The target is a bacterial DUF4304 domain-containing protein.

Target sequence: MNKLEFKKFCHTEFIKRGFKKIKNGYYLQGSKDILCGIFLQKSNFGELYYVNYCFHVCALKENIIPSYYDMDIDGGRITVKSKTQKDSKDLPIMTSQIEYENYSAEELAKYFDKEFKEMILPPIYQGKKYILDNLNKLYFLTLRPKEVMRKLQE

Starting minibinder: SSRLRDIRRRLRRFRRRVKNVYEDAKEPIMKLINELIDVIDAIISGSGSSTSEAKKIAKKLLSALKKFKELLDELIEQLEDIIDDID

Backbone model:
Amino acid sequence: MNKLEFKKFCHTEFIKRGFKKIKNGYYLQGSKDILCGIFLQKSNFGELYYVNYCFHVCALKENIIPSYYDMDIDGGRITVKSKTQKDSKDLPIMTSQIEYENYSAEELAKYFDKEFKEMILPPIYQGKKYILDNLNKLYFLTLRPKEVMRKLQE
Amino acid sequence: SSRLRDIRRRLRRFRRRVKNVYEDAKEPIMKLINELIDVIDAIISGSGSSTSEAKKIAKKLLSALKKFKELLDELIEQLEDIIDDID
Repeated sequence: MNKLEFKKFCHTEFIKRGFKKIKNGYYLQGSKDILCGIFLQKSNFGELYYVNYCFHVCALKENIIPSYYDMDIDGGRITVKSKTQKDSKDLPIMTSQIEYENYSAEELAKYFDKEFKEMILPPIYQGKKYILDNLNKLYFLTLRPKEVMRKLQE
Repeated sequence: SSRLRDIRRRLRRFRRRVKNVYEDAKEPIMKLINELIDVIDAIISGSGSSTSEAKKIAKKLLSALKKFKELLDELIEQLEDIIDDID
């Protein structure tokens, strides 16, 4: 896909899963305490995007939609099997660098489905408790900043 | 104080930007280095390629490093502005 086709593909994939586009992000709040934001980031180093997903721990009566930079939890990035990068055993690596010209919509949809099912949707619908119960499994929480841990435990 | 809350906000945004710059640059730069090594290995073994191809990849690597330096310089300026506001 070219750049425009890729962005349209992402839009369709997020909207069909209930995300709402607000300014430069796609947002979904499935539980009352966790908001997810998804943000497309163009690389400075090639014809590729990162699909960033972030989480915000919502305070009671909070109506403010945080920007990408104000989200509490870095979350992660959708990963795909690389077509241009290999490990030391000449096997394709998993990468967050989506070189969009190398993929069809059908191929990317499979990686998106996997990431949404396994990483993105469970925190949104199961809330703070899921995140706290799965700290060792959630690779995007390895740093665990004090400010975020406090909000999760409230 | 509103001043310290503003500094905190700027540091949180800075943290995100540092992560983005680092994670965006890492793999493309390493890929170019590995491609250059592979070309040199092919030349040495006599299995193909040329010094012209090696130089072409090296110039791409140089351009990528210059871009990375530009991004780091911007981060440094941003942090210097934050430091100036801490008293």

All structures and binding outcomes here are computed predictions rather than measurements.

## Trial 1: positions 16 and 71

The binder's substitutions are arginine 16 to aspartate and leucine 71 to phenylalanine. Arg16, on the first helix, lies against target Tyr68 and Tyr69 and salt-bridges Asp74. Leu71, on the second, meets target Asn44 and Phe45. The starting design is predicted to bind far better and remains the reference. The variant cannot be placed reliably, perhaps because Asp16 repels target Asp74.

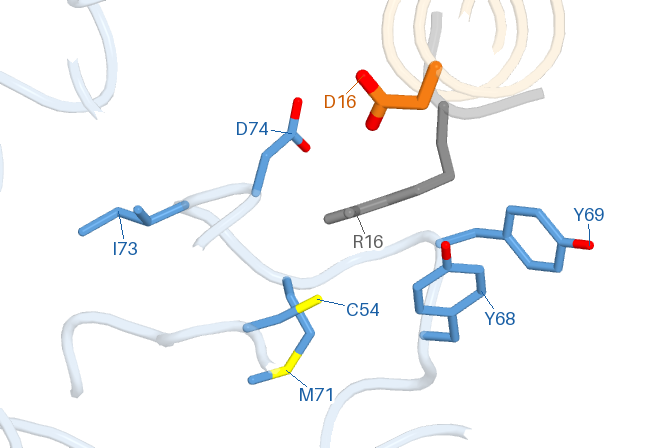
Arginine 16 to aspartate, overlaid on the earlier pose near target Tyr68, Tyr69 and Asp74, with the old side chain gray, the new orange and the target blue. Each close-up shows one of several predicted models, with close polar atoms joined by dashes; the text follows the consensus of the predictions, so the two can differ.

## Trial 2: positions 16 and 27

Arginine 16 goes to lysine and glutamate 27 to alanine. Arg16 pairs with target Asp74, while Glu27 touches target Thr95 and Gln97. The model suggests higher affinity, making this the reference. Lys16 keeps the salt bridge and tyrosine contacts, and Ala27 only grazes the target. Removing a charge that lacks a salt-bridge partner may help, though either substitution could be responsible.

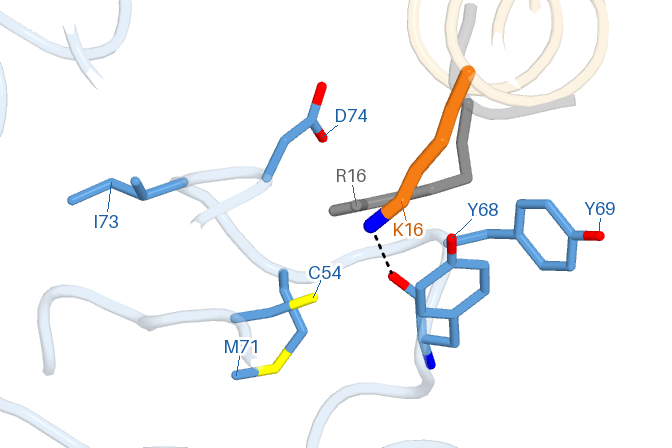
Arginine 16 to lysine beside target Tyr68, Tyr69 and Asp74.

## Trial 3: positions 17 and 71

Arginine 17, which brushes target Tyr69, goes to methionine, and leucine 71, against target Asn44 and Phe45, to phenylalanine. The variant is expected to bind less strongly than the reference. Met17 settles against Tyr69 and Phe71 keeps the leucine's partners, so the contacts don't explain the loss.

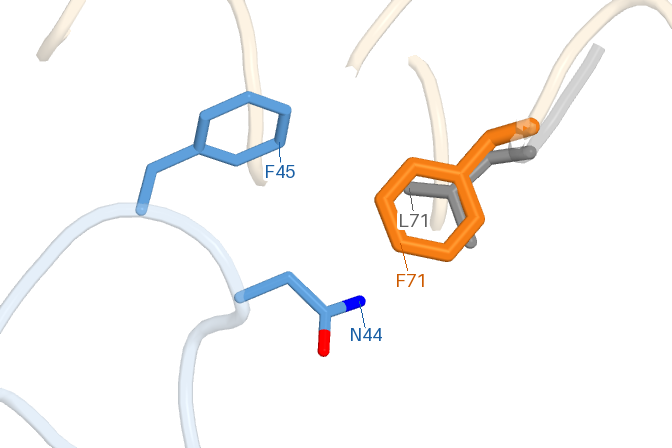
Leucine 71 to phenylalanine beside target Asn44 and Phe45.

## Trial 4: positions 28 and 35

On the first helix, proline 28 goes to phenylalanine and glutamate 35 to glutamine. Pro28 touches target Phe45, and Glu35 has no consistent partner. Predicted binding improves, and both substitutions enter the reference. Phe28 covers target Phe45 and Gly46, while Gln35 just reaches Thr84. The ring plausibly buries more of this loop, and losing proline may steady the helix.

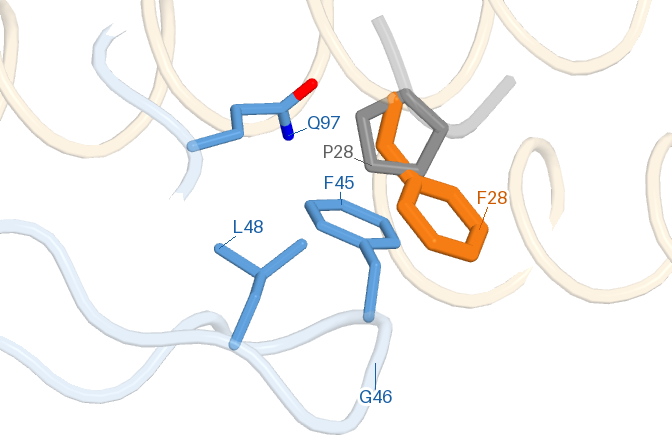
Proline 28 to phenylalanine near target Phe45, Gly46 and Leu48.

## Trial 5: positions 28 and 67

Phenylalanine 28 goes to leucine and lysine 67 to isoleucine. Both touch target Phe45, and Phe28 also reaches Gly46. Of the two designs, the reference is much the better predicted binder. Leu28 misses Gly46, and although Ile67 still meets Phe45, binder Phe68 no longer does. The packing around that target ring seems to loosen.

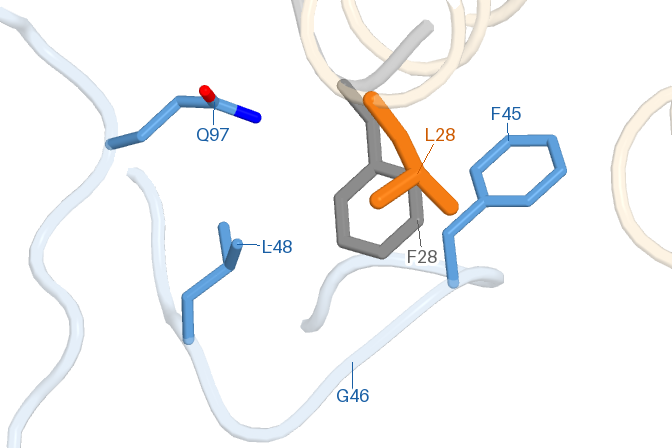
Phenylalanine 28 to leucine near target Phe45 and Gly46.

## Trial 6: positions 20, 27 and 31

Asparagine 20 and alanine 27 each go to leucine, and lysine 31 to methionine. Asn20 touches target Gln41 and hydrogen-bonds to Tyr68, Ala27 meets target Gln97, and Lys31 contacts target Gln85 and salt-bridges Glu99. Modelled affinity rises, and this becomes the reference.

Leu20 rests against target Gln41 and Tyr68, Leu27 adds Tyr50, and Met31 retains Gln85. Binder Lys19 also gains a salt bridge to target Asp74. Nonpolar burial against the tyrosines probably outweighs the lost polar bonds, though no substitution is isolated.

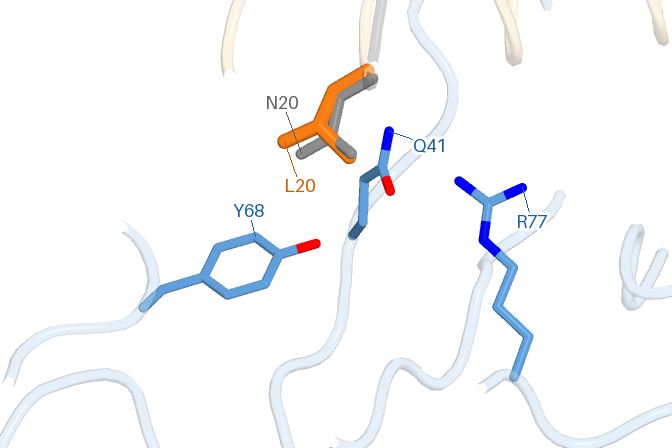
Asparagine 20 to leucine beside target Gln41 and Tyr68.

## Trial 7: positions 20, 35 and 67

Leucine 20 goes to glutamate, glutamine 35 to arginine and lysine 67 to alanine. Leu20 meets target Gln41 and Tyr68, Gln35 skims Thr84, and Lys67 touches Phe45. The variant is predicted to bind far less strongly than the reference. Glu20 adds a hydrogen bond to Tyr68, Arg35 finds no lasting partner, and Ala67 still touches Phe45. Partly burying the glutamate's charge may cost more than its bond repays.

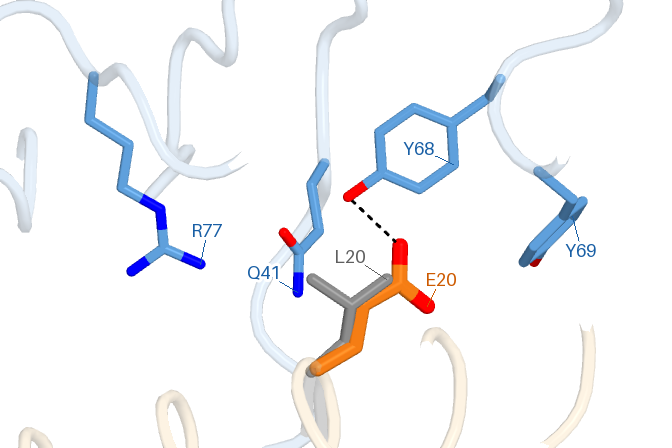
Leucine 20 to glutamate beside target Gln41 and Tyr68.

## Trial 8: positions 20 and 28

Leucine 20 and phenylalanine 28 each go to asparagine. Leu20 contacts target Gln41 and Tyr68, and Phe28 now spans target Phe45, Gly46 and Leu48. Computed binding worsens. Asn20 hydrogen-bonds to target Tyr68 and Asn28 to Ser43, Tyr50 and Gln97, but the Gly46 and Leu48 contacts go. Polar groups already bond to water, so these new bonds likely compensate poorly for lost packing.

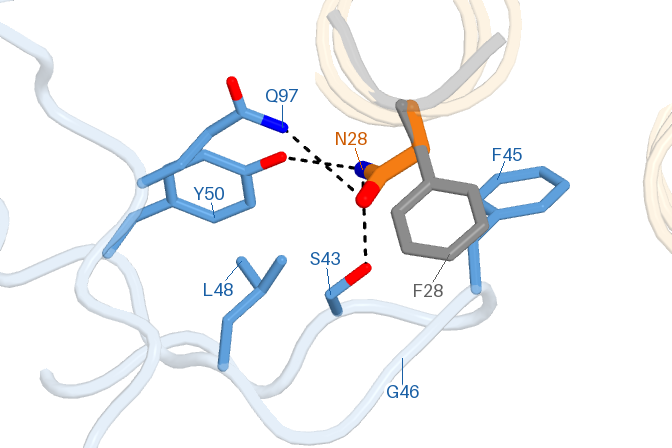
Phenylalanine 28 to asparagine among target Ser43, Phe45, Tyr50 and Gln97.

## Trial 9: positions 20, 24 and 35

Leucine 20 goes to alanine, aspartate 24 to methionine and glutamine 35 to phenylalanine. Leu20 lies against target Gln41 and Tyr68, Asp24 hydrogen-bonds to target Ser43, Asn44 and Tyr50, and Gln35 grazes target Thr84. The prediction strongly favors the reference. No dependable binding arrangement emerges, possibly because methionine cannot reproduce the aspartate's network and alanine covers less surface.

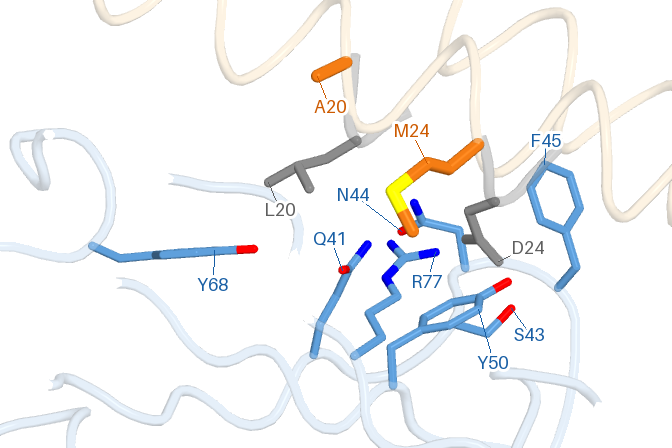
Aspartate 24 to methionine and leucine 20 to alanine, overlaid on the earlier pose near target Ser43, Asn44, Tyr50 and Tyr68.

## Trial 10: positions 27 and 64

Leucine 27, against target Tyr50 and Gln97, goes to asparagine, and alanine 64, against target Phe45, to tryptophan. The model puts affinity much lower than before. Asn27 loses Tyr50, and binder Met31 leaves target Gln85. Trp64 still touches Phe45, but its bulk may crowd a spot that alanine fits.

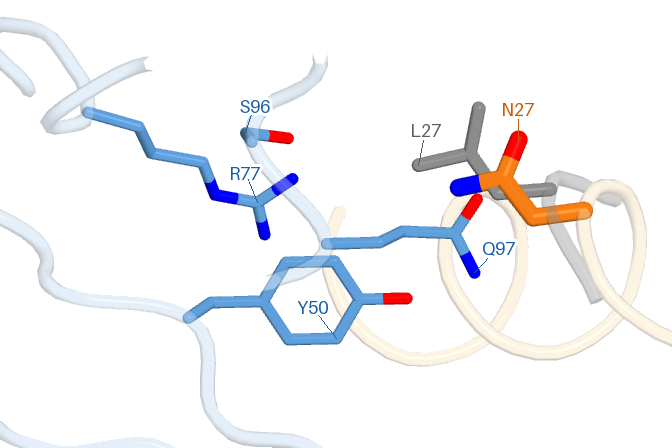
Leucine 27 to asparagine near target Tyr50 and Gln97.

## Trial 11: positions 16 and 28

Lysine 16 goes to histidine and phenylalanine 28 to leucine. Lys16 salt-bridges target Asp74, and Phe28 covers target Phe45, Gly46 and Leu48. The variant is expected to bind far more weakly than the reference. Its position on the target is uncertain, but a mostly neutral histidine and a smaller leucine could weaken separate anchors at once.

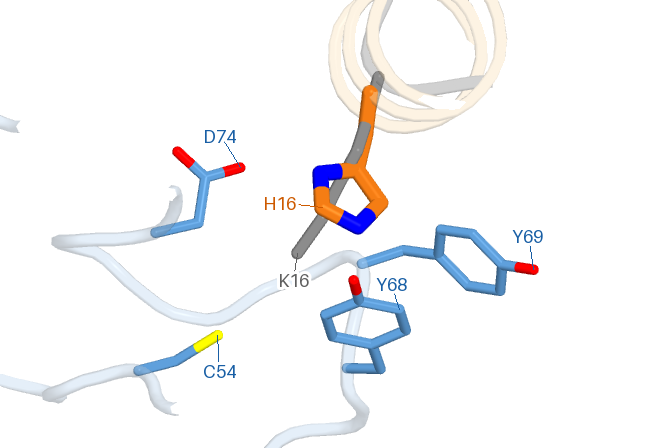
Lysine 16 to histidine near target Tyr68, Tyr69 and Asp74.

## Trial 12: positions 16 and 27

Lysine 16, paired with target Asp74, goes to histidine, and leucine 27, against target Tyr50 and Gln97, to phenylalanine. Predicted binding worsens sharply. His16 hydrogen-bonds to target Tyr68 and Asp74 without a salt bridge. Phe27 trades Tyr50 for target Leu48 and Gln85, which binder Phe28 and Met31 respectively lose. Both the missing charge and competition between neighbors may contribute.

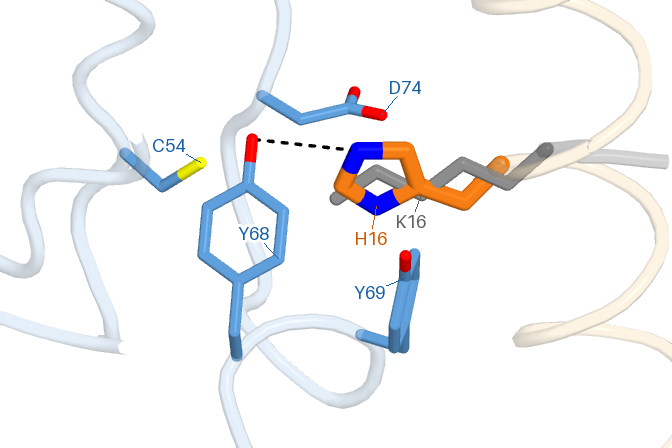
Lysine 16 to histidine beside target Tyr68 and Asp74.

## Trial 13: positions 20 and 28

Leucine 20, against target Gln41 and Tyr68, goes to tyrosine, and phenylalanine 28, over the target's Phe45 loop, to leucine. The reference is by far the better predicted binder. The variant has no trustworthy placement to interpret, though Tyr20 may be too large and Leu28 too small.

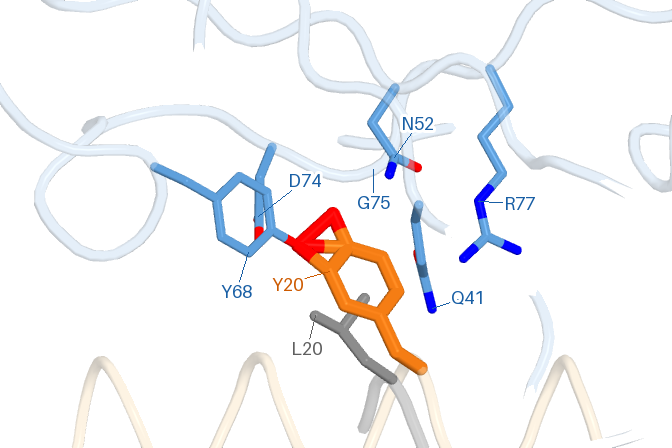
Leucine 20 to tyrosine near target Gln41, Tyr68 and Arg77.

## Trial 14: positions 16 and 71

Lysine 16, paired with target Asp74, goes back to arginine, and leucine 71, against target Asn44 and Phe45, to asparagine. The model suggests lower affinity. Arg16 keeps the salt bridge and adds a hydrogen bond to the target's Met71 backbone. Asn71 hardly reaches the leucine's partners, making lost packing a likely cause, although arginine may contribute.

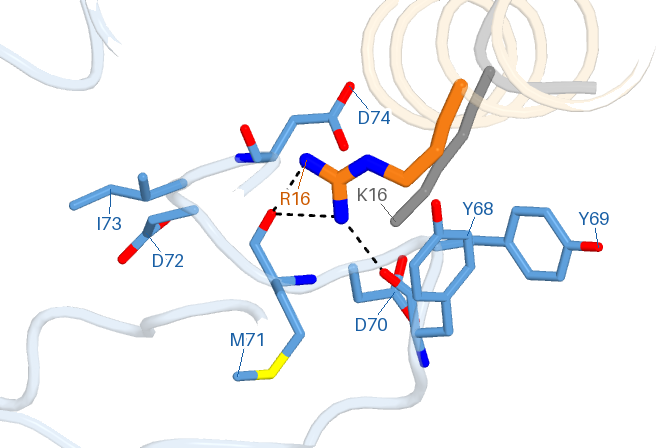
Lysine 16 to arginine near target Tyr68, Met71 and Asp74.

## Trial 15: positions 19, 28 and 31

Lysine 19 goes to arginine, phenylalanine 28 to glutamate and methionine 31 to leucine. Their target partners are Asp74, the Phe45 loop and Gln85, respectively. Computed binding is far weaker than for the reference. Arg19 and Leu31 keep their partners, but Glu28 loses Gly46 and Leu48, and binder Phe68 leaves Phe45. A charge on this nonpolar patch is the likeliest problem.

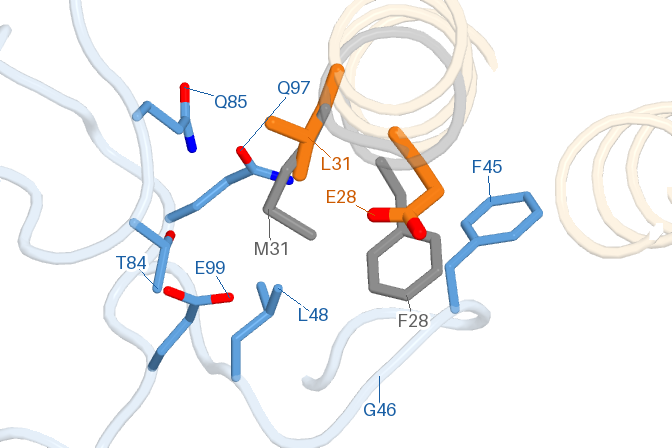
Phenylalanine 28 to glutamate and methionine 31 to leucine near target Phe45, Leu48 and Gln85.

## Trial 16: positions 20, 31 and 67

Leucine 20 goes to arginine, methionine 31 to valine and lysine 67 to leucine. Leu20 touches target Gln41 and Tyr68, Met31 touches Gln85, and Lys67 touches Phe45. Predicted binding worsens greatly. Those contacts persist and Leu67 adds target Asn44, although binder Asp24 loses a hydrogen bond to that residue. The contacts explain little, but Arg20 may be repelled by nearby target Arg77.

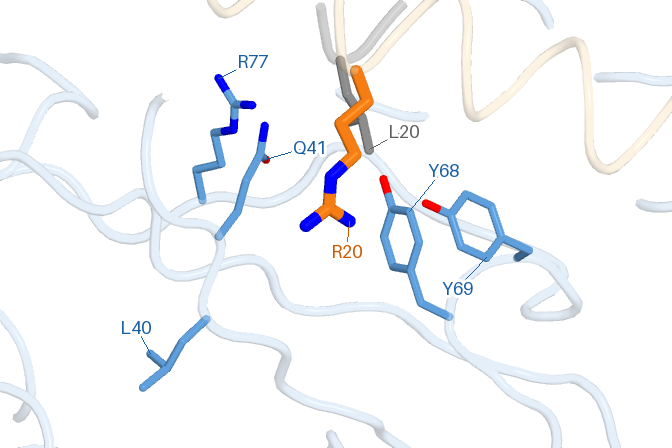
Leucine 20 to arginine near target Gln41, Tyr68 and Arg77.

## What the target wants

The best design comes from trial 6 and carries Lys16, Leu20, Leu27, Phe28, Met31 and Gln35. It has a confidently modelled interface and is predicted to bind far better than the start.

Final sequence: SSRLRDIRRRLRRFRKRVKLVYEDAKLFIMMLINQLIDVIDAIISGSGSSTSEAKKIAKKLLSALKKFKELLDELIEQLEDIIDDID

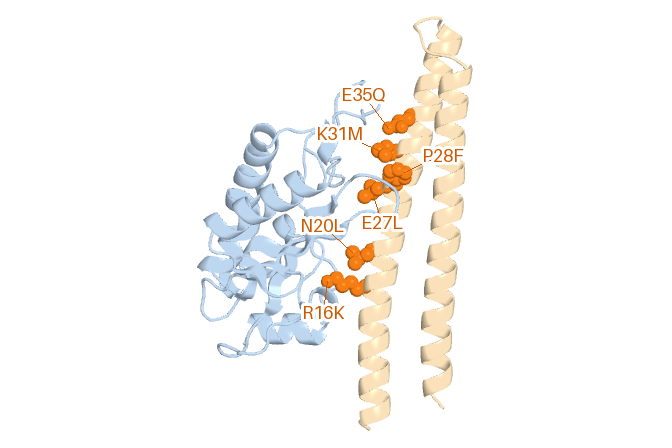
The final complex, with the target pale blue, the binder pale orange and side chains that differ from the start as orange spheres.

The predictions favor a first helix with positive side chains facing the target's acids: Arg13 against Asp70, and Lys16 and Lys19 against Asp74. Binder Glu23 pairs with target Arg77, and Asp24 hydrogen-bonds to target Ser43, Asn44 and Tyr50.

Nonpolar side chains of suitable size complete the interface. Binder Leu20 and Leu27 cover target Tyr68 and Tyr50, Met31 meets target Gln85, and Phe28 spans the Phe45 loop. Binder Ala25 and the second helix's Ala64, Lys67, Phe68 and Leu71 also surround target Phe45.

Since the substitutions come in groups, individual effects remain inferences. The predictions disfavor aspartate or histidine at binder position 16, charged, small or bulky residues at 20, anything smaller or polar at 28, and replacing Asp24, Ala64, Lys67 or Leu71. They also argue against trading nonpolar packing for extra hydrogen bonds.